# Reading a minibinder's interface with a bacterial aldolase, swap by swap

The target was a bacterial protein annotated as 2,4-dihydroxyhept-2-ene-1,7-dioic acid aldolase, possibly just one domain of it. The binder was a 76-residue minibinder. Every structure and binding outcome here came from computer prediction, and none was measured at the bench.

Target sequence: MADLRGARPMQTEATVATQHGALYIKKLCRHFGHKVPVQRADNKARIEFPFGDCRIVVDDNHVHFTMTVAAPDDLSRAEQVVADHFVRMATHDQPQVVWNRSRS

Starting binder: MLSFEEMLAAIEDPKYRKAFLKVRKKYYKLLPKVEKQLEKLKPGSWAYFQVEDELIFLYDEGVDIYENALEAAANA

Co-folded model of the target and the binder:
């Protein structure tokens, strides 16, 4: 049985190894921008989901995701939404997204 | 946001036009099914978001073909 003492996590992050991060984030932002507010400038992006906030930083060899959700029960779903969409758009190298939950 | 007709009008190369038309056909075949599902879902809900997604992926596939066609024409 899981130990539920203490605060449930409401923040998660992932660092994804890829040399195609700029392309993948362009596609991700275009896709979600049809439905939610998205800001993209330089190597950074922000996607404002109804369930939480997703911030993205791209460098030469990585894409860094940081998400904060409005409710703890939404965290797993938020992770799945972003990872599944990112992987679907990542046609050149099929990267894996591994989430690490942390205190917000 | 460009319509399929606006994008198609800008694609001259027959190879890209053929690929684009296939995506447009899939989109409009799927559209009434998605619209019927959405009538039963609350806007802003998770289920609504996921059902809409299938159309958005097809639209964005069309945008990719359109942008590739324009890039290829500029480099010809």
């Amino acid at each position: 049985m899981a130990d539920l003492r203490g605060a449930r996590p409401m923040q998660t992050e992932a660092t994804v190894a890829t040399q195609h991060g700029a392309l993948y984030i362009k596609k991700l932002c275009r896709h979600f921008g049809h439905k939610v507010p998205v800001q993209r400038a330089d190597n950074k992006a922000r996607i404002e989901f109804p369930f939480g906030d997703c911030r993205i930083v791209v460098d030469d060899n990585h894409v860094h995701f940081t998400m904060t959700v409005a409710a703890p029960d939404d965290l797993s779903r938020a992770e799945q939404v972003v990872a599944d969409h990112f992987v679907r758009m990542a046609t050149h190298d099929q990267p894996q997204v591994v989430w690490n939950r942390s205190r917000s | 946001m460009l319509s399929f007709e606006e994008m198609l009008a800008a694609i001259e190369d027959p190879k890209y036009r053929k690929a684009f038309l296939k995506v447009r056909k899939k989109y409009y075949k799927l559209l009434p099914k998605v619209e019927k599902q959405l009538e039963k879902l609350k806007p802003g809900s998770w289920a609504y978001f996921q059902v809409e997604d299938e159309l958005i992926f097809l639209y964005d596939e069309g945008v990719d073909i359109y942008e590739n066609a324009l890039e290829a024409a500029a480099n010809a």

The site was mostly helical. One stretch of the target presented Lys26, Lys27, Arg30, His31, Phe32, His34 and Lys35, a surface rich in positive charge and histidine rings. Nearby were its helical residues Arg77, Val81, His85, Arg88 and Met89, along with Val36, Pro50 and Phe51 in loops and Phe49 on a strand.

The binder met this surface mainly with its third helix. A script chose the swaps, and each candidate was built from and compared with the best design so far, called the parent sequence.

## 1. W46D/I56N

The first candidate, W46D/I56N, was predicted to be harmful. In the parent, the binder's Trp46 rested against the target's Phe51, Arg77 and Val81, while its Ile56 lay against the target's His31, His34 and Lys35. With small polar residues at both helix positions, the binder could not be placed with confidence. Lost nonpolar surface was a plausible cause, though either swap could have been responsible.

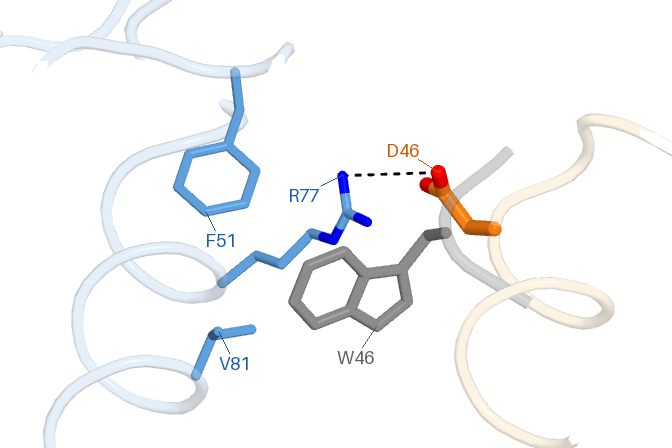
W46D beside the target's Phe51, Arg77 and Val81, with the old side chain in gray, the new one in orange and target residues in blue. The close-ups each come from a single predicted structure, whose polar contacts are dashed; the discussion ignores those that don't recur across predictions.

## 2. D53E/D60V

Together, D53E/D60V were predicted to be very harmful. The binder's Asp53 had hydrogen-bonded to the target's His31 and His85. Its Asp60 had formed a salt bridge with the target's Arg30 and a hydrogen bond with His34. Glutamate reaches farther than aspartate, and valine's side chain can make neither kind of bond. No reliable pose emerged to separate their effects.

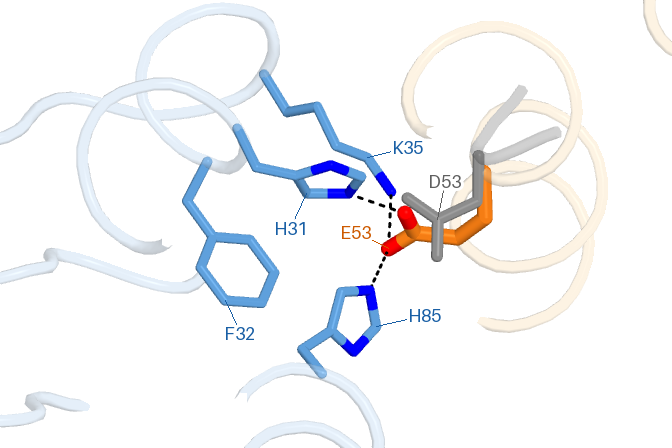
D53E with the target's His31, Phe32, Lys35 and His85.

## 3. D53A

D53A on its own was predicted to be harmful. Alanine only grazed the target's His31 and His85, where aspartate had hydrogen-bonded to both. The binder's Asp60 picked up a bond to His31, but that apparently could not replace a carboxylate linking the two rings.

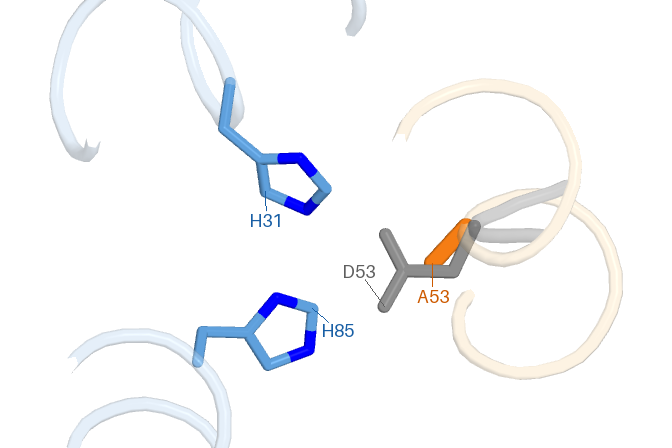
D53A with the target's His31 and His85.

## 4. W46Q/D53L

The prediction for W46Q/D53L was also harmful. The binder's Gln46 still touched the target's Phe51 and Arg77 but lacked tryptophan's contact with Val81. Leu53 leaned on the target's Phe32 and His85, giving up the histidine hydrogen bonds. Some new packing appeared elsewhere, but neither swap's share of the loss could be isolated.

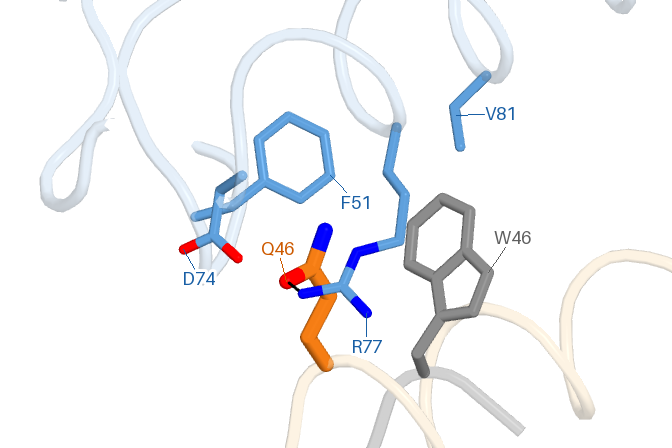
W46Q with the target's Phe51, Asp74, Arg77 and Val81.

## 5. S45F

S45F was predicted to be helpful. Serine, near the start of the binder's third helix, had made no lasting contact. Phenylalanine reached the target's Val36, Pro50 and Phe51, and the binder's Phe49 gained contact with the target's Val81 and His85. Covering the nonpolar loop residues probably outweighed the contacts that the binder's Val63 and Glu67 lost with the target's Arg30. This candidate became the parent sequence.

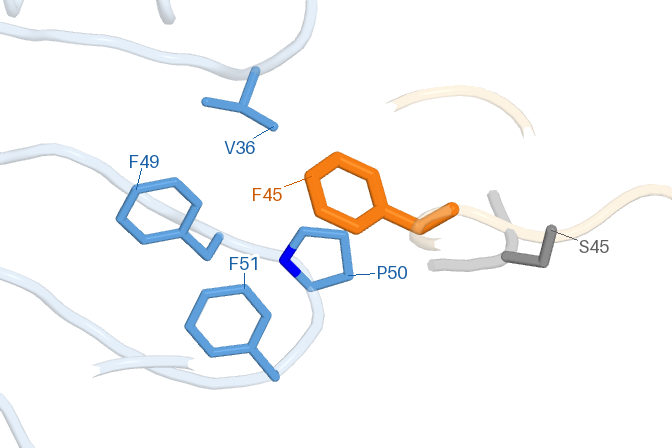
S45F with the target's Val36, Phe49, Pro50 and Phe51.

## 6. E52D

Though chemically conservative, E52D was predicted to be very harmful. The binder's Glu52 had formed a salt bridge with the target's Lys35, and with aspartate there was no trustworthy pose. The shorter side chain may have fallen short of the lysine, and aspartate is also less favorable in a helix.

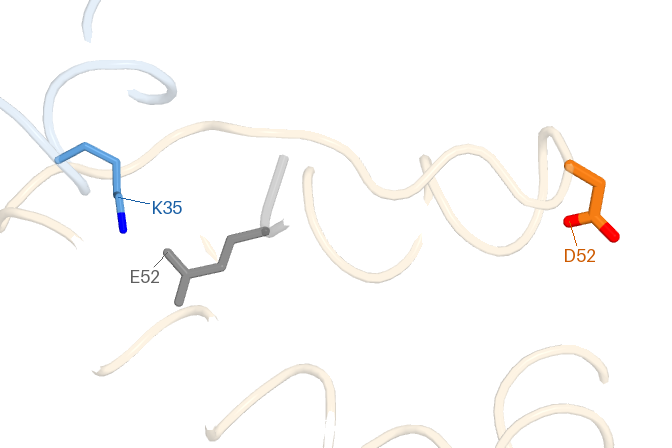
E52D beside the target's Lys35, with the variant laid onto the parent's pose.

## 7. V63A

Trimming the binder with V63A was predicted to be harmful. Valine and alanine both merely brushed the target's Arg30. Other contacts shifted in both directions, with the binder's Asp60 trading its hydrogen bond to the target's His34 for one to His31. The contacts offered no clear explanation.

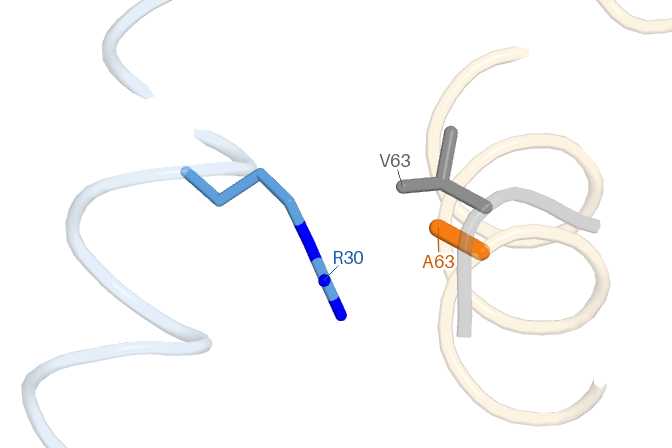
V63A with the target's Arg30.

## 8. D64A

D64A came out as harmful in the prediction. The binder's Asp64 had paired with the target's Arg30, whereas alanine held no steady contact. The binder's Asp60 lost its bridge to that arginine too, although Glu67 regained one. This positive patch seemed to favor a full cluster of acids.

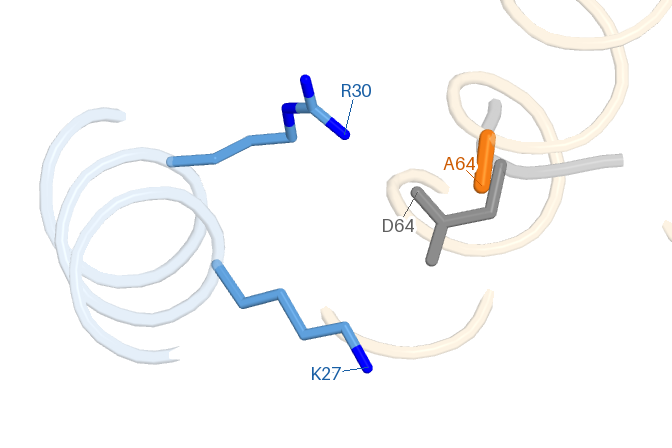
D64A with the target's Lys27 and Arg30.

## 9. F49M

F49M was predicted to be harmless, with no clear gain either. The binder's Phe49 had sat against the target's Phe32, Val81 and His85, and methionine kept Phe32 and Val81. A sizeable nonpolar side chain appeared sufficient here, aromatic or not. The parent sequence stayed as it was.

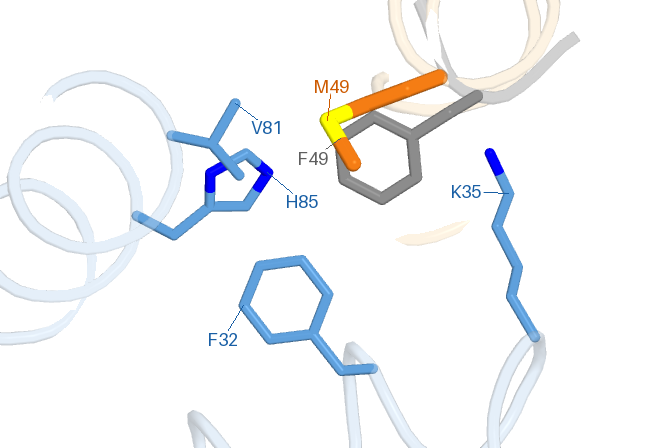
The binder's F49M with the target's Phe32, Lys35, Val81 and His85.

## 10. E54F

A very harmful effect was predicted for E54F. The binder's Glu54 had formed a salt bridge with the target's Arg88, and phenylalanine found no stable partner. The binder's Phe45 also slipped off the target's Val36. Unlike position 45, this spot seemed to call for charge rather than nonpolar bulk.

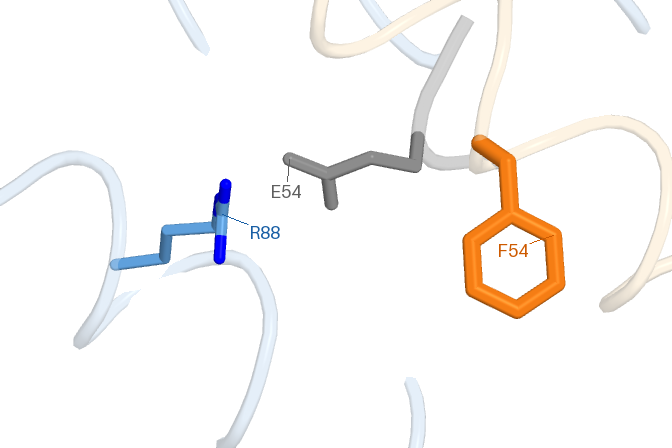
E54F with the target's Arg88.

## 11. I56Y/F57N

The pair I56Y/F57N was predicted to be very harmful. The binder's Tyr56 kept isoleucine's contacts with the target's His34 and Lys35 but not His31. Phe57 had spread across the target's His31, His85, Arg88 and Met89, while Asn57 reached only Arg88, with a hydrogen bond. The binder's Glu54 also lost its bridge to Arg88. Reduced coverage of the histidines may have mattered, but the swaps were not tested separately.

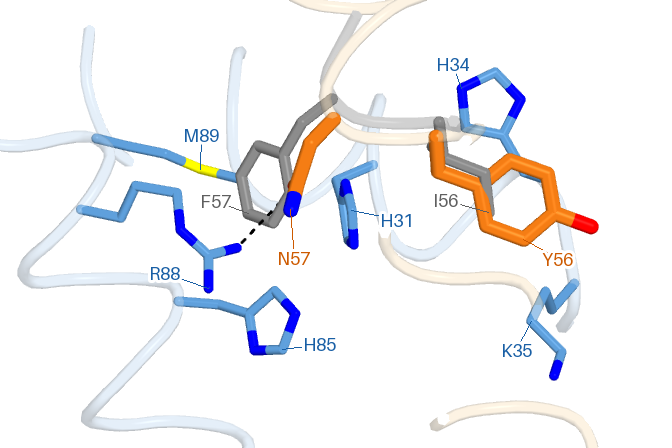
I56Y/F57N with the target's His31, His34, Lys35, His85, Arg88 and Met89.

## 12. I56H

For I56H, the predicted effect was helpful. Like tyrosine, histidine lay against the target's His34 and Lys35 and let go of His31, but it also hydrogen-bonded to Lys35. That lysine switched its salt bridge from the binder's Glu52 to Asp53, and the binder's Asp60 gained a bond to His31. A compact ring able to accept a hydrogen bond plausibly suited this polar surface. The swap joined S45F in the parent sequence.

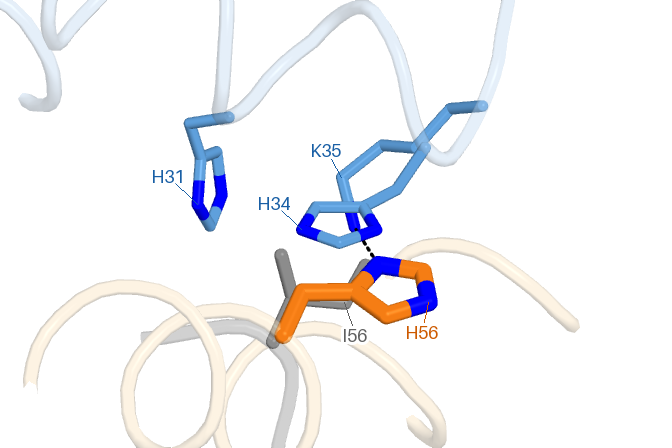
I56H with the target's His31, His34 and Lys35.

## 13. P43G/F57H

In combination, P43G/F57H were predicted to be helpful. Position 43, in a binder loop, made no lasting target contact as proline or glycine. His57 gave up phenylalanine's contact with the target's Met89, but still lay against His31 and Arg88 and added hydrogen bonds to His85 and Arg88. The binder's Phe45 also reached the target's Phe49.

The new bonds offered an appealing explanation, but a more flexible loop could have contributed too. Both swaps were carried forward.

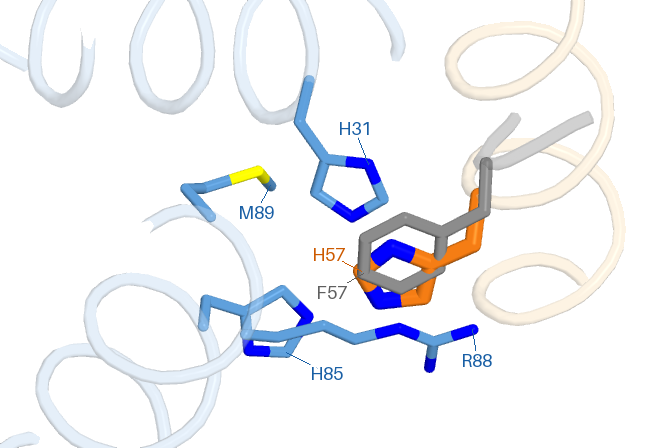
F57H with the target's His31, His85, Arg88 and Met89.

## 14. E67D

Shortening an acid with E67D was predicted to be harmless. The binder's Glu67 had bridged to the target's Lys26 and Arg30, while aspartate only skimmed Arg30. Those particular bridges thus looked dispensable, at least while a negative charge remained nearby. With no gain, the parent kept glutamate.

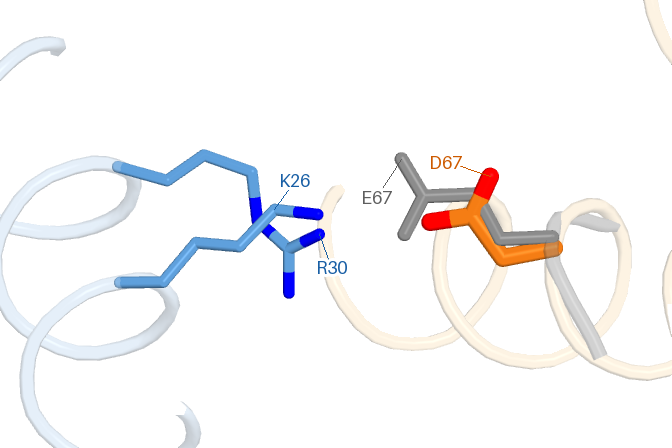
E67D with the target's Lys26 and Arg30.

## 15. E67M

At the same position, E67M was predicted to be harmful. Methionine made no steady contact, and the hydrogen bonds from the binder's His57 to the target's His85 and from Asp60 to His31 disappeared. Since aspartate had been tolerated without the salt bridges, general attraction to the positive patch may have been what counted.

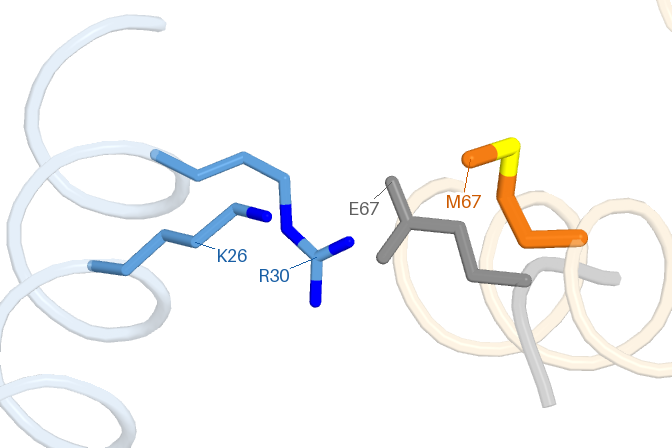
E67M with the target's Lys26 and Arg30.

## 16. H57T

H57T was predicted to be very harmful. The binder's histidine had engaged the target's His31, His85 and Arg88, but threonine scarcely reached His31. Arg88 changed partners from the binder's Glu54 to Asp53. As with asparagine earlier, a small polar side chain seemed unable to span the space a ring had filled.

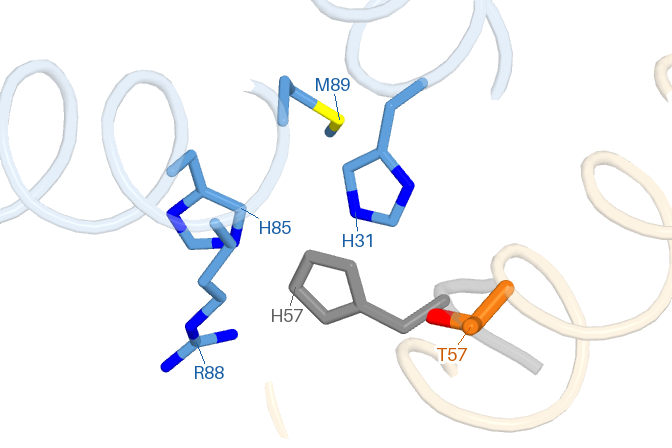
H57T with the target's His31, His85, Arg88 and Met89.

## 17. W46Q/Y59T

The predicted effect of W46Q/Y59T was very harmful. This time the binder's Gln46 held none of tryptophan's contacts with the target's Phe51, Arg77 and Val81. Thr59 hardly met the target's His34, on which tyrosine had rested. The binder's Phe45 also lost the target's Val36 and Phe49. Removing both aromatic rings probably loosened the interface, though their separate costs remained unknown.

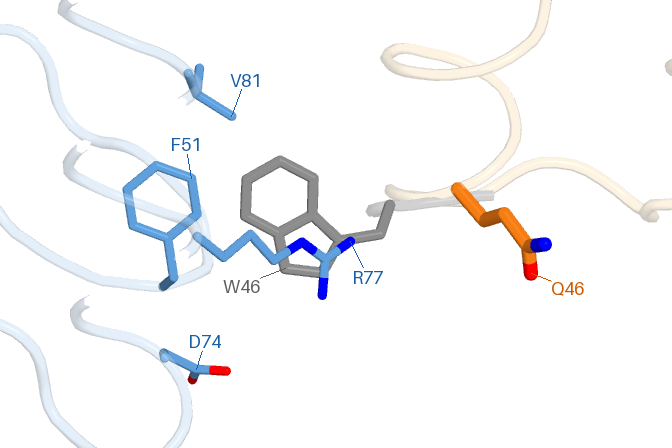
W46Q with the target's Phe51, Asp74, Arg77 and Val81.

## What this target wants from a binder

The best design was candidate 13, carrying P43G/S45F/I56H/F57H. It had a confidently modelled interface and was predicted to bind far better than the starting design.

Final binder: MLSFEEMLAAIEDPKYRKAFLKVRKKYYKLLPKVEKQLEKLKGGFWAYFQVEDELHHLYDEGVDIYENALEAAANA

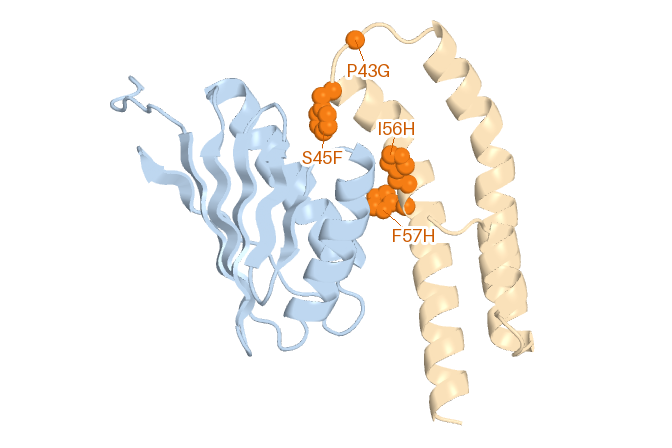
The final complex, with the target in pale blue, the binder in pale orange and the side chains that differ from the start as orange spheres.

The predictions favored a helix with a nonpolar end, a hydrogen-bonding middle and an acidic end. At the nonpolar end, the binder's Phe45 covered the target's Val36, Phe49, Pro50 and Phe51, while Trp46 lay on Phe51, Arg77 and Val81. Binder position 49 accepted phenylalanine or methionine.

In the middle, the favored arrangement had the binder's Asp53 between the target's His31 and His85, and Glu54 paired with the target's Arg88. Histidines at binder positions 56 and 57 combined ring packing with hydrogen bonds, although His57 arrived together with Gly43. The binder's Tyr59 rested on the target's His34.

At the acidic end, the binder's Asp60, Asp64 and Glu67 faced the target's Lys26, Lys27 and Arg30, with aspartate an acceptable alternative at 67.

The predictions argued against neutralizing binder positions 53, 54, 64 or 67, shortening Glu52 or Val63, and putting a small side chain at 57. Candidates that replaced Trp46, Tyr59 or Asp60 also fared worse, but each carried a second swap, so the case for keeping those residues was less direct.